# Reading a minibinder interface on adipocyte enhancer-binding protein 1-like

The surface this binder covers is an exposed β-strand, together with its flanking loops and a neighboring strand. It belongs to adipocyte enhancer-binding protein 1-like, from Euteleostomi, and the sequence shown may be a single domain of that protein.

Target: MESHRIEDNQIRASSMLRHGLGAQRGRLNMQAGATEDDYYDGAWCAEDDAQRQWIEVDTRRTTKFTGIITQGRDSSIHDDFVTSFFVGFSNDSQTWTMFTNGYEEMTFHGNVDKDTPVLSELPEPVVARFIRVYPLTWNGSLCMRLEVLGCPVSRECRGLLGSRRG

Starting minibinder, 84 residues: SRDRRLMERYRRELAAAAASGRSPREIAEEMARLVRALFRDLPGAEVFLPVTKEGHQALVVFGGLEFVVFMSREAYRNLVAALQ

Computed backbone of the complex, before any changes:
């Protein structure tokens, strides 16, 4: 089976609160560094002046997206997590559509603590290359970790979500 | 500034296309052409296509500047398809 690993240069964000909280730190289950002198925490965190903040994954190919798993910040002292968000999609990173409930942009419920992963399934799959999370509300600082769910459109999603076993 | 003047020009042209009275397909084709020209004139611009209680929209963002253009549901559907 071929791996669908996402490299660091496939994850981008609108901003970062400081060096060490950049987009590539926003991988699901990313952990803080081993020592107090290691200021790399387990999350992406946006600047405090959080206007239209986002984290983006470029799958580098047309993907049938089915959901997102989110976590808060892995930190011994910070209780930071996103509590609601919008999801957007693009094929070129310039023109963006938002996931809607047929009337308006759909608000997804996020995390309720910094550690417990929350699955947000799309009610309908979306075919695109780029996916963005746009946080709306959060506890503490705007921080999150995430994983995107889906399969390449050239292949049926018969076991992609189940193939994560393991 | 140049960026502000370009944004206002594109706002007017997109709004005029949406209000032109042409078919939804023709409206969307003209708006798509304008969006592609906008991307050439303003590298780093983004176009969002929100659907809200206020309606179907093109939200254009460049730096700290932005504007919204509303359109019919059918023009919106055609515009989304044209920009894919």
């Amino acid at each position: 089976m071929e791996s669908h690993r996402i490299e660091d240069n496939q994850i981008r964000a609108s901003s970062m609160l400081r060096h060490g909280l950049g987009a590539q730190r926003g991988r699901l289950n990313m952990q803080a560094g081993a020592t107090e002198d290691d200021y790399y925490d387990g999350a992406w965190c946006a600047e405090d002046d959080a206007q239209r903040q986002w984290i983006e994954v470029d799958t580098r190919r047309t993907t049938k997206f089915t959901g997102i798993i989110t976590q808060g910040r892995d930190s011994s002292i910070h209780d930071d997590f996103v509590t609601s968000f919008f999801v957007g999609f693009s094929n070129d990173s310039q023109t963006w559509t938002m996931f809607t409930n047929g009337y308006e942009e759909m608000t997804f419920h996020g995390n309720v603590d910094k550690d417990t992963p929350v699955l947000s399934e799309l009610p309908e799959p979306v075919v695109a290359r780029f996916i963005r999370v746009y946080p709306l509300t959060w506890n503490g600082s705007l921080c999150m970790r995430l994983e995107v769910l889906g399969c390449p459109v050239s292949r049926e999603c018969r076991g992609l979500l189940g193939s994560r076993r393991g | 500034s140049r960026d502000r003047r370009l944004m206002e020009r594109y706002r007017r042209e997109l709004a005029a296309a949406a209000a032109s009275g042409r078919s939804p397909r023709e409206i969307a084709e003209e708006m798509a052409r304008l969006v592609r020209a906008l991307f050439r004139d303003l590298p780093g611009a983004e176009v969002f296509l929100p659907v809200t209680k206020e309606g179907h929209q093109a939200l254009v963002v460049f730096g700290g500047l932005e504007f919204v253009v509303f359109m019919s549901r059918e023009a919106y559907r055609n515009l989304v398809a044209a920009l894919q």

The binder lays its first strand alongside the target's, with backbone hydrogen bonds from Val47, Leu49 and Val51 to target Gln94, Trp96 and Glu105. Around this seam, binder Glu46 forms a salt bridge with target Arg132, Phe48 rests against target Trp96 and Tyr134, and the second and third helices reach target Gln94, Thr95 and Thr97.

All structures here are computed, and every verdict on binding is a prediction drawn from a modeled interface, not a measurement. Each design is built from and compared with the reference, the best design so far. Edits always refer to binder residues.

## 1. Proline 50 to methionine

Changing proline 50 to methionine is predicted to boost binding greatly. Pro50, in the first strand, only grazes target Glu105, whereas Met50 lies against target Met98. Binder Leu49 also gains a backbone hydrogen bond to Met98, although it and Val80 lose contact with target Thr97. Proline fits poorly in β-strands, so the gain probably combines a more regular backbone with a new hydrophobic contact. This design becomes the reference.

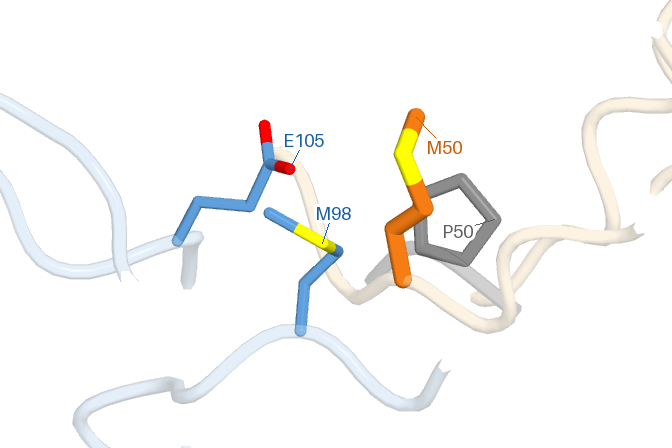
Proline 50 to methionine near target Met98 and Glu105, with the old side chain gray, the new one orange and target residues blue. Throughout, dashed lines are the polar contacts of just the one model drawn; the text goes by what most predictions agree on, which may be fewer bonds.

## 2. Alanine 19 to glycine

With alanine 19 changed to glycine, the design scores about level with the reference. Neither residue makes lasting contact with the target from this spot in the first helix, which may explain the tolerance. Ala19 stays.

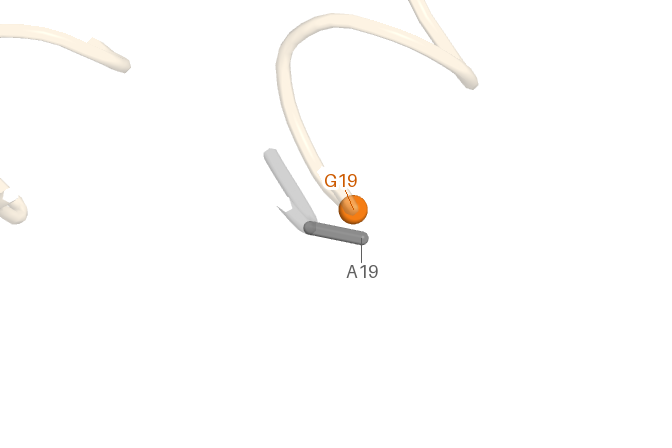
Alanine 19 to glycine, with no target residue close enough to draw.

## 3. Leucine 49 to methionine

Leucine 49 to methionine is expected to reduce affinity sharply. Leu49 sits mid-strand, touching target Thr95 while its backbone bonds to Trp96 and Met98. With methionine, the model cannot place the binder reliably. Both side chains are hydrophobic, so leucine's branched, less flexible shape may be what steadies the seam. The edit is dropped.

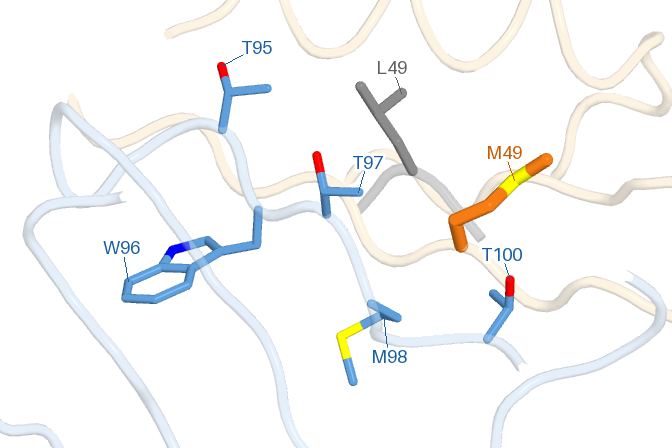
Leucine 49 to methionine, overlaid on the reference pose beside target Thr95, Trp96, Thr97 and Met98.

## 4. Glutamate 66 to aspartate

A design with glutamate 66 changed to aspartate is far less likely to bind, by the model. Glu66, in the third strand, forms a salt bridge with target Arg52, and the variant has no dependable binding position. Aspartate keeps the charge but is one carbon shorter, perhaps too short to reach the arginine. Glu66 is retained.

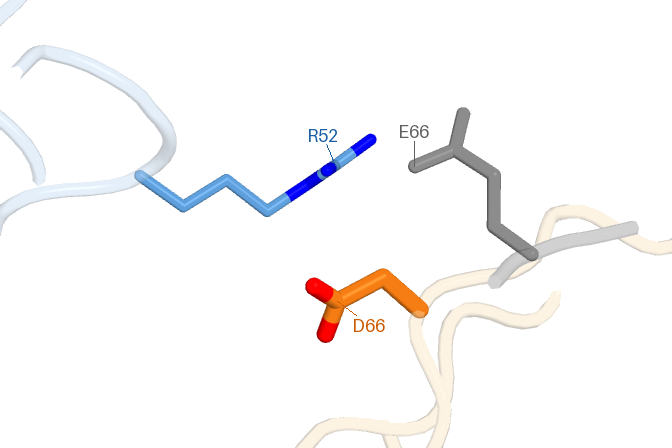
Glutamate 66 to aspartate, overlaid on the reference pose near target Arg52.

## 5. Glutamate 46 to phenylalanine

Replacing glutamate 46 with phenylalanine is predicted to weaken binding severely. From the first strand, Glu46 hydrogen-bonds to target Trp96 and pairs with Arg132. An uncharged aromatic ring can replace neither interaction, which may be why no trustworthy complex emerges. The reference stands.

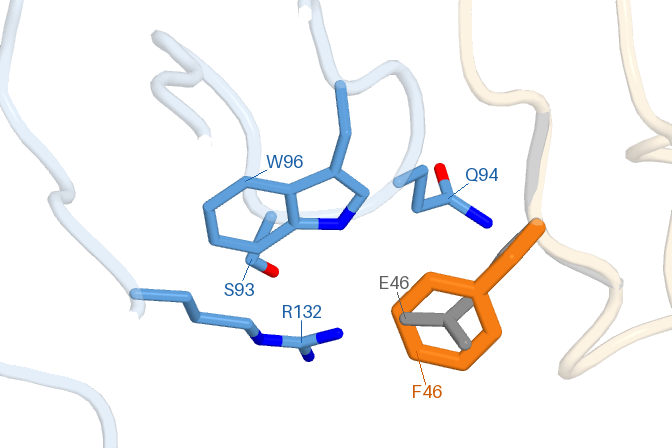
Glutamate 46 to phenylalanine, overlaid on the reference pose among target Ser93, Gln94, Trp96 and Arg132.

## 6. Glutamate 46 to arginine

Changing glutamate 46 to arginine gives a design that scores far below the reference. The binder's placement is uncertain, so no new contacts can be read. Putting a positive charge opposite target Arg132 plausibly turns attraction into repulsion. The edit is discarded.

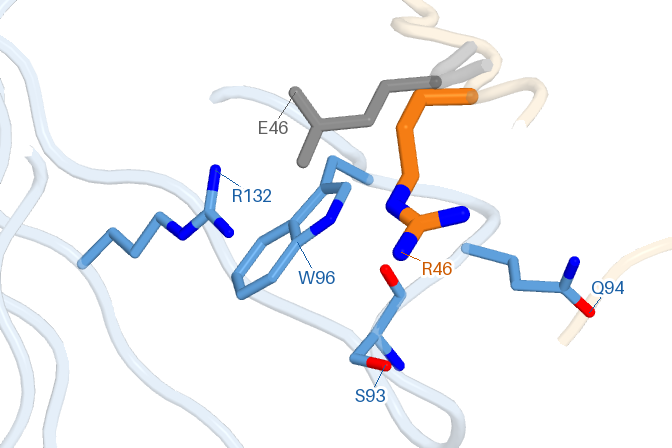
Glutamate 46 to arginine near target Ser93, Gln94, Trp96 and Arg132.

## 7. Phenylalanine 39 to histidine

Phenylalanine 39 to histidine is expected to enhance affinity. Phe39, in the second helix, leans against target Gln94. His39 keeps that contact and adds hydrogen bonds to Gln94 and Thr95, suggesting that a polar ring better suits these polar neighbors. Binder Val47 now touches Thr95 too, while Glu46 loses its hydrogen bond to target Trp96 and Phe48 its contact with target Tyr134. This design is the new reference.

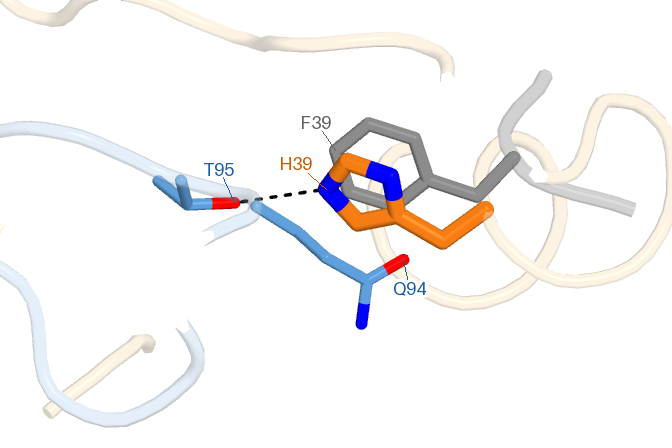
Phenylalanine 39 to histidine beside target Gln94 and Thr95.

## 8. Proline 24 to alanine

Changing proline 24 to alanine leaves predicted binding essentially unchanged. This position in the second helix has no persistent target contact with either residue. Elsewhere, binder Lys53 settles against target Glu104, with no evident benefit. Pro24 remains.

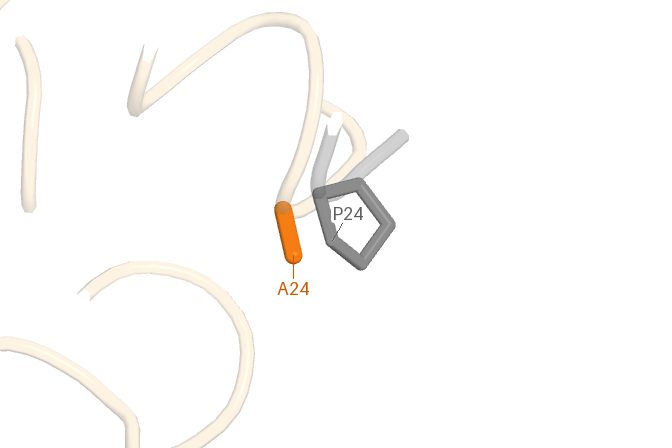
Proline 24 to alanine, with no target residue within drawing range.

## 9. Glutamate 46 to aspartate

Shortening glutamate 46 to aspartate is predicted to diminish binding drastically. The reference has the salt bridge to target Arg132, while the variant cannot be positioned with confidence. Since phenylalanine, arginine and aspartate all fare badly here, the site appears to need both negative charge and glutamate's reach. Glu46 stays.

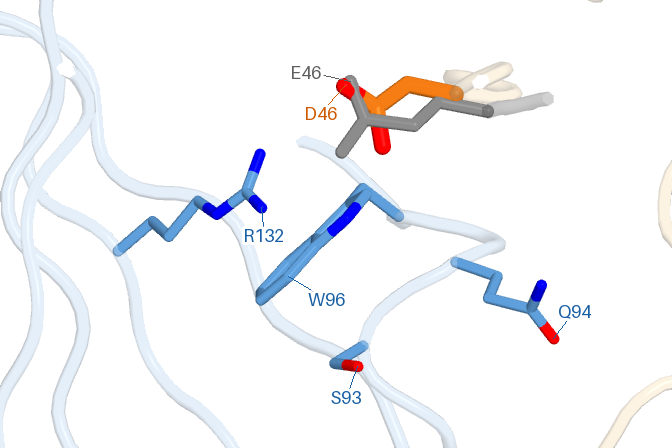
Glutamate 46 to aspartate near target Ser93, Gln94, Trp96 and Arg132.

## 10. Alanine 45 to arginine

When alanine 45 becomes arginine, the design is much less likely to bind, by the model. Ala45 sits in the loop before the first strand and just brushes target Gln94. The variant yields no reliable complex, a loss that so light a contact does not explain. The edit is set aside.

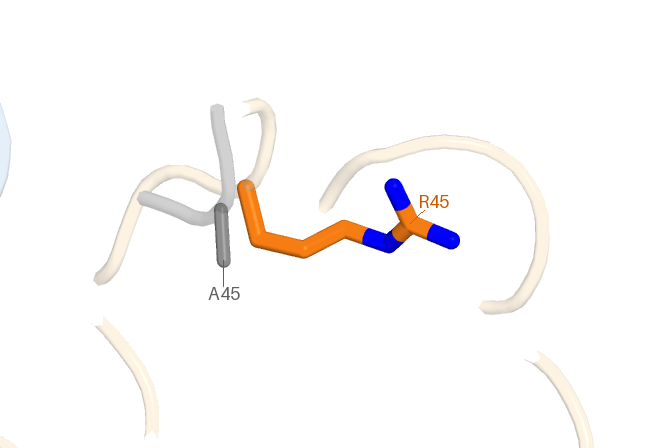
Alanine 45 to arginine, with no target residue near enough to show.

## 11. Alanine 45 to glycine

Alanine 45 to glycine is predicted to weaken binding greatly. The same faint contact with target Gln94 gives way to an uncertain placement. Bulk alone cannot explain both edits here, so alanine may shape the entry into the strand, being compact without glycine's flexibility. Ala45 is kept.

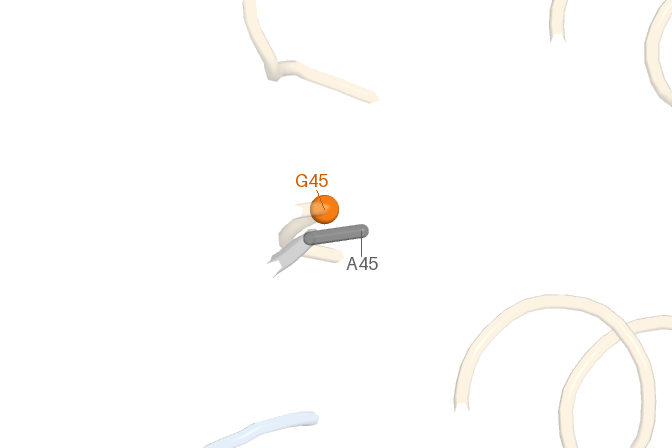
Alanine 45 to glycine, overlaid on the reference pose, with no target residue close enough to draw.

## 12. Edits at 53, 58, 62 and 71

This design combines lysine 53 to arginine, alanine 58 to valine, phenylalanine 62 to histidine and methionine 71 to isoleucine, and it scores above the reference. Arg53, in a loop, only skims target Glu104, as Lys53 did. Positions 58 and 62 in the second strand, and 71 in a loop, make no sustained target contact before or after. The contacts do not explain the gain, and no single edit can be credited. All four pass into the new reference.

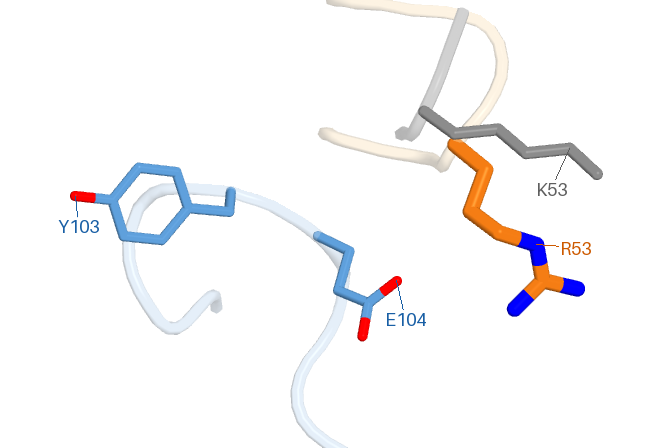
Lysine 53 to arginine near target Tyr103 and Glu104.

## 13. Edits at 46, 47, 48 and 76

Together, glutamate 46 to arginine, valine 47 to isoleucine, phenylalanine 48 to leucine and tyrosine 76 to tryptophan are expected to reduce affinity greatly. Arg46 touches target Gln94 and hydrogen-bonds to the Ser93 backbone, but trades the salt bridge for a like charge near Arg132. Ile47 preserves valine's contacts. Leu48 only grazes target Trp96 and Tyr134, where phenylalanine sat firmly against Trp96. In the third helix, Trp76 stays as marginal to the interface as tyrosine was. Design 6 makes Arg46 a likely cause, though the others may contribute. None is kept.

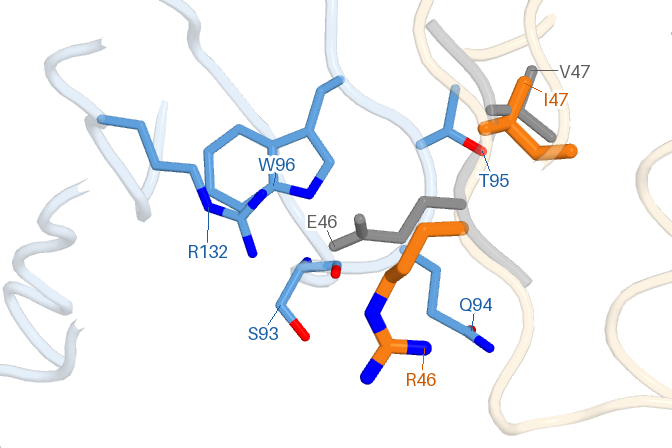
Valine 47 to isoleucine and glutamate 46 to arginine near target Ser93, Gln94, Thr95, Trp96 and Arg132.

## 14. Edits at 50, 61, 62 and 64

Combining methionine 50 to glutamate, valine 61 to lysine, histidine 62 to tyrosine and glycine 64 to aspartate is predicted to diminish binding sharply. Met50 lies against target Met98 and Glu105; Glu50 loses the first contact and brings a negative charge to the second. Lys61, in the second strand, puts a positive charge near target Arg52, where valine had no regular contact. Tyr62 and the loop residue Asp64 stay clear of the target, like their predecessors. Repulsion is a plausible cause, but the edits cannot be separated. The reference holds.

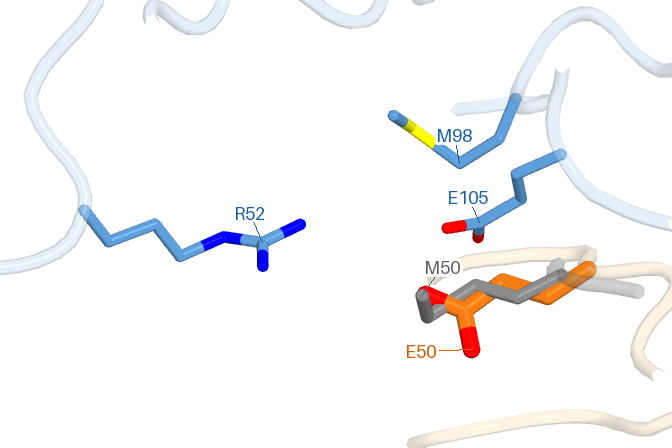
Methionine 50 to glutamate, with target Arg52, Met98 and Glu105.

## 15. Edits at 35, 45, 48 and 83

With valine 35 to isoleucine, alanine 45 to tyrosine, phenylalanine 48 to tyrosine and leucine 83 to glycine, the design scores far below the reference. Tyr48 keeps the contact with target Trp96, adds Met98 and Tyr134, and hydrogen-bonds to Arg132 and Tyr134. Ile35, in the second helix, brushes target Thr95 as valine did. Tyr45 loses a light touch on target Gln94, and Gly83, in the third helix, loses one on Thr95. Position 45 is a suspect, given designs 10 and 11, but no edit is isolated. Extra contacts at one position do not guarantee a better design, and all four edits are dropped.

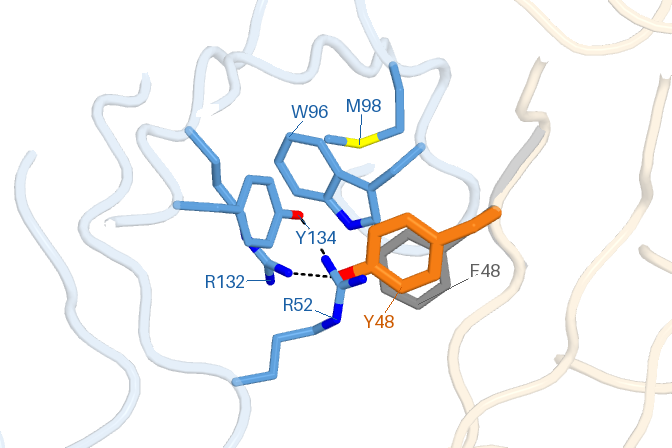
Phenylalanine 48 to tyrosine among target Arg52, Trp96, Met98, Arg132 and Tyr134.

## 16. Valine 47 to leucine

Changing valine 47 to leucine makes the design less likely to bind, by the model. Both residues touch target Thr95 and form backbone hydrogen bonds with Gln94 and Trp96, so the contacts do not account for the difference. Valine branches next to the backbone, which favors β-strands and may hold the seam better. Val47 stays.

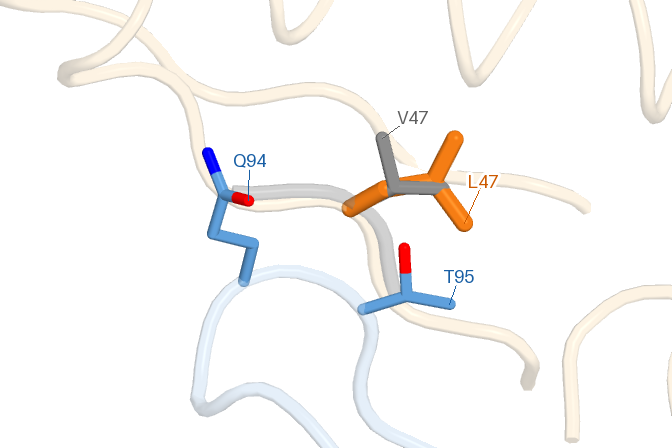
Valine 47 to leucine beside target Gln94 and Thr95.

## 17. Leucine 6 to arginine

Leucine 6 to arginine is expected to leave affinity about the same. Neither side chain engages the target from the first helix, which probably explains why the added charge matters little. The edit is not carried forward.

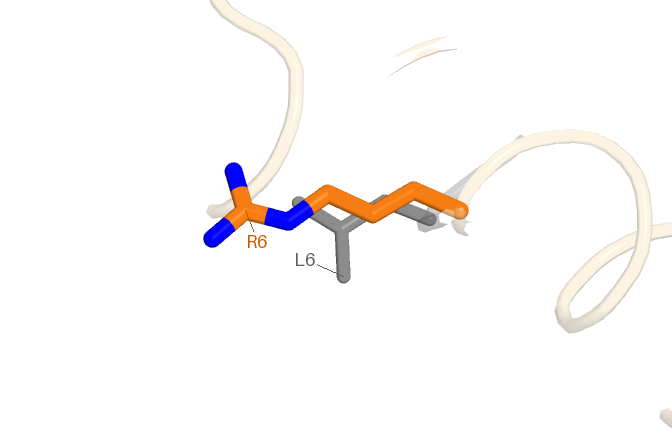
Leucine 6 to arginine, with no target residue close enough to appear.

## What this target wants from a binder

Design 12 is the best overall, carrying His39, Met50, Arg53, Val58, His62 and Ile71. It is predicted to bind far better than the starting design, and its interface is modeled with confidence.

Final sequence: SRDRRLMERYRRELAAAAASGRSPREIAEEMARLVRALHRDLPGAEVFLMVTREGHQVLVVHGGLEFVVFISREAYRNLVAALQ

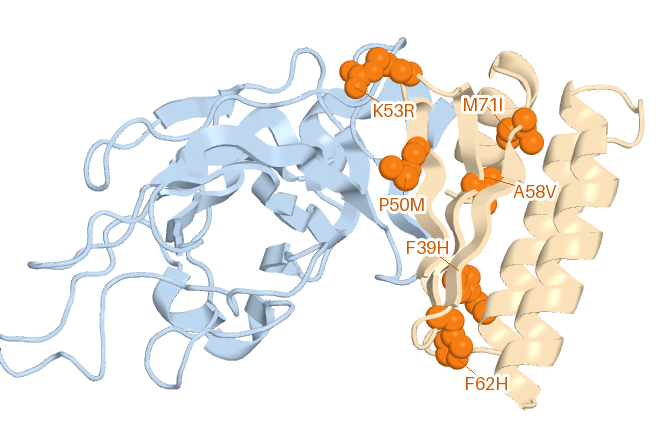
The final complex, with the target pale blue, the binder pale orange and side chains that differ from the start as orange spheres.

The predictions favor a binder strand whose backbone pairs with target Gln94, Trp96, Met98 and Glu105. Along it, they prefer valine at 47 and leucine at 49 against target Thr95, and methionine at 50 against Met98. Binder Phe48 covers target Trp96, Val51 meets Thr100, Tyr103 and Glu104, and Val80 rests on Thr97, though these three binder positions are never edited alone.

Around the strand, the model favors full-length glutamates at 46 and 66, facing target Arg132 and Arg52. It also favors a hydrogen-bonding histidine at 39, beside target Gln94 and Thr95, and alanine at 45.

The predictions argue against proline at 50, shortening either glutamate, placing like charges together, and enlarging or removing the side chain at 45. Even conservative swaps at 47 and 49 carry a predicted cost, while the edits tried at 6, 19 and 24, away from the interface, make little difference.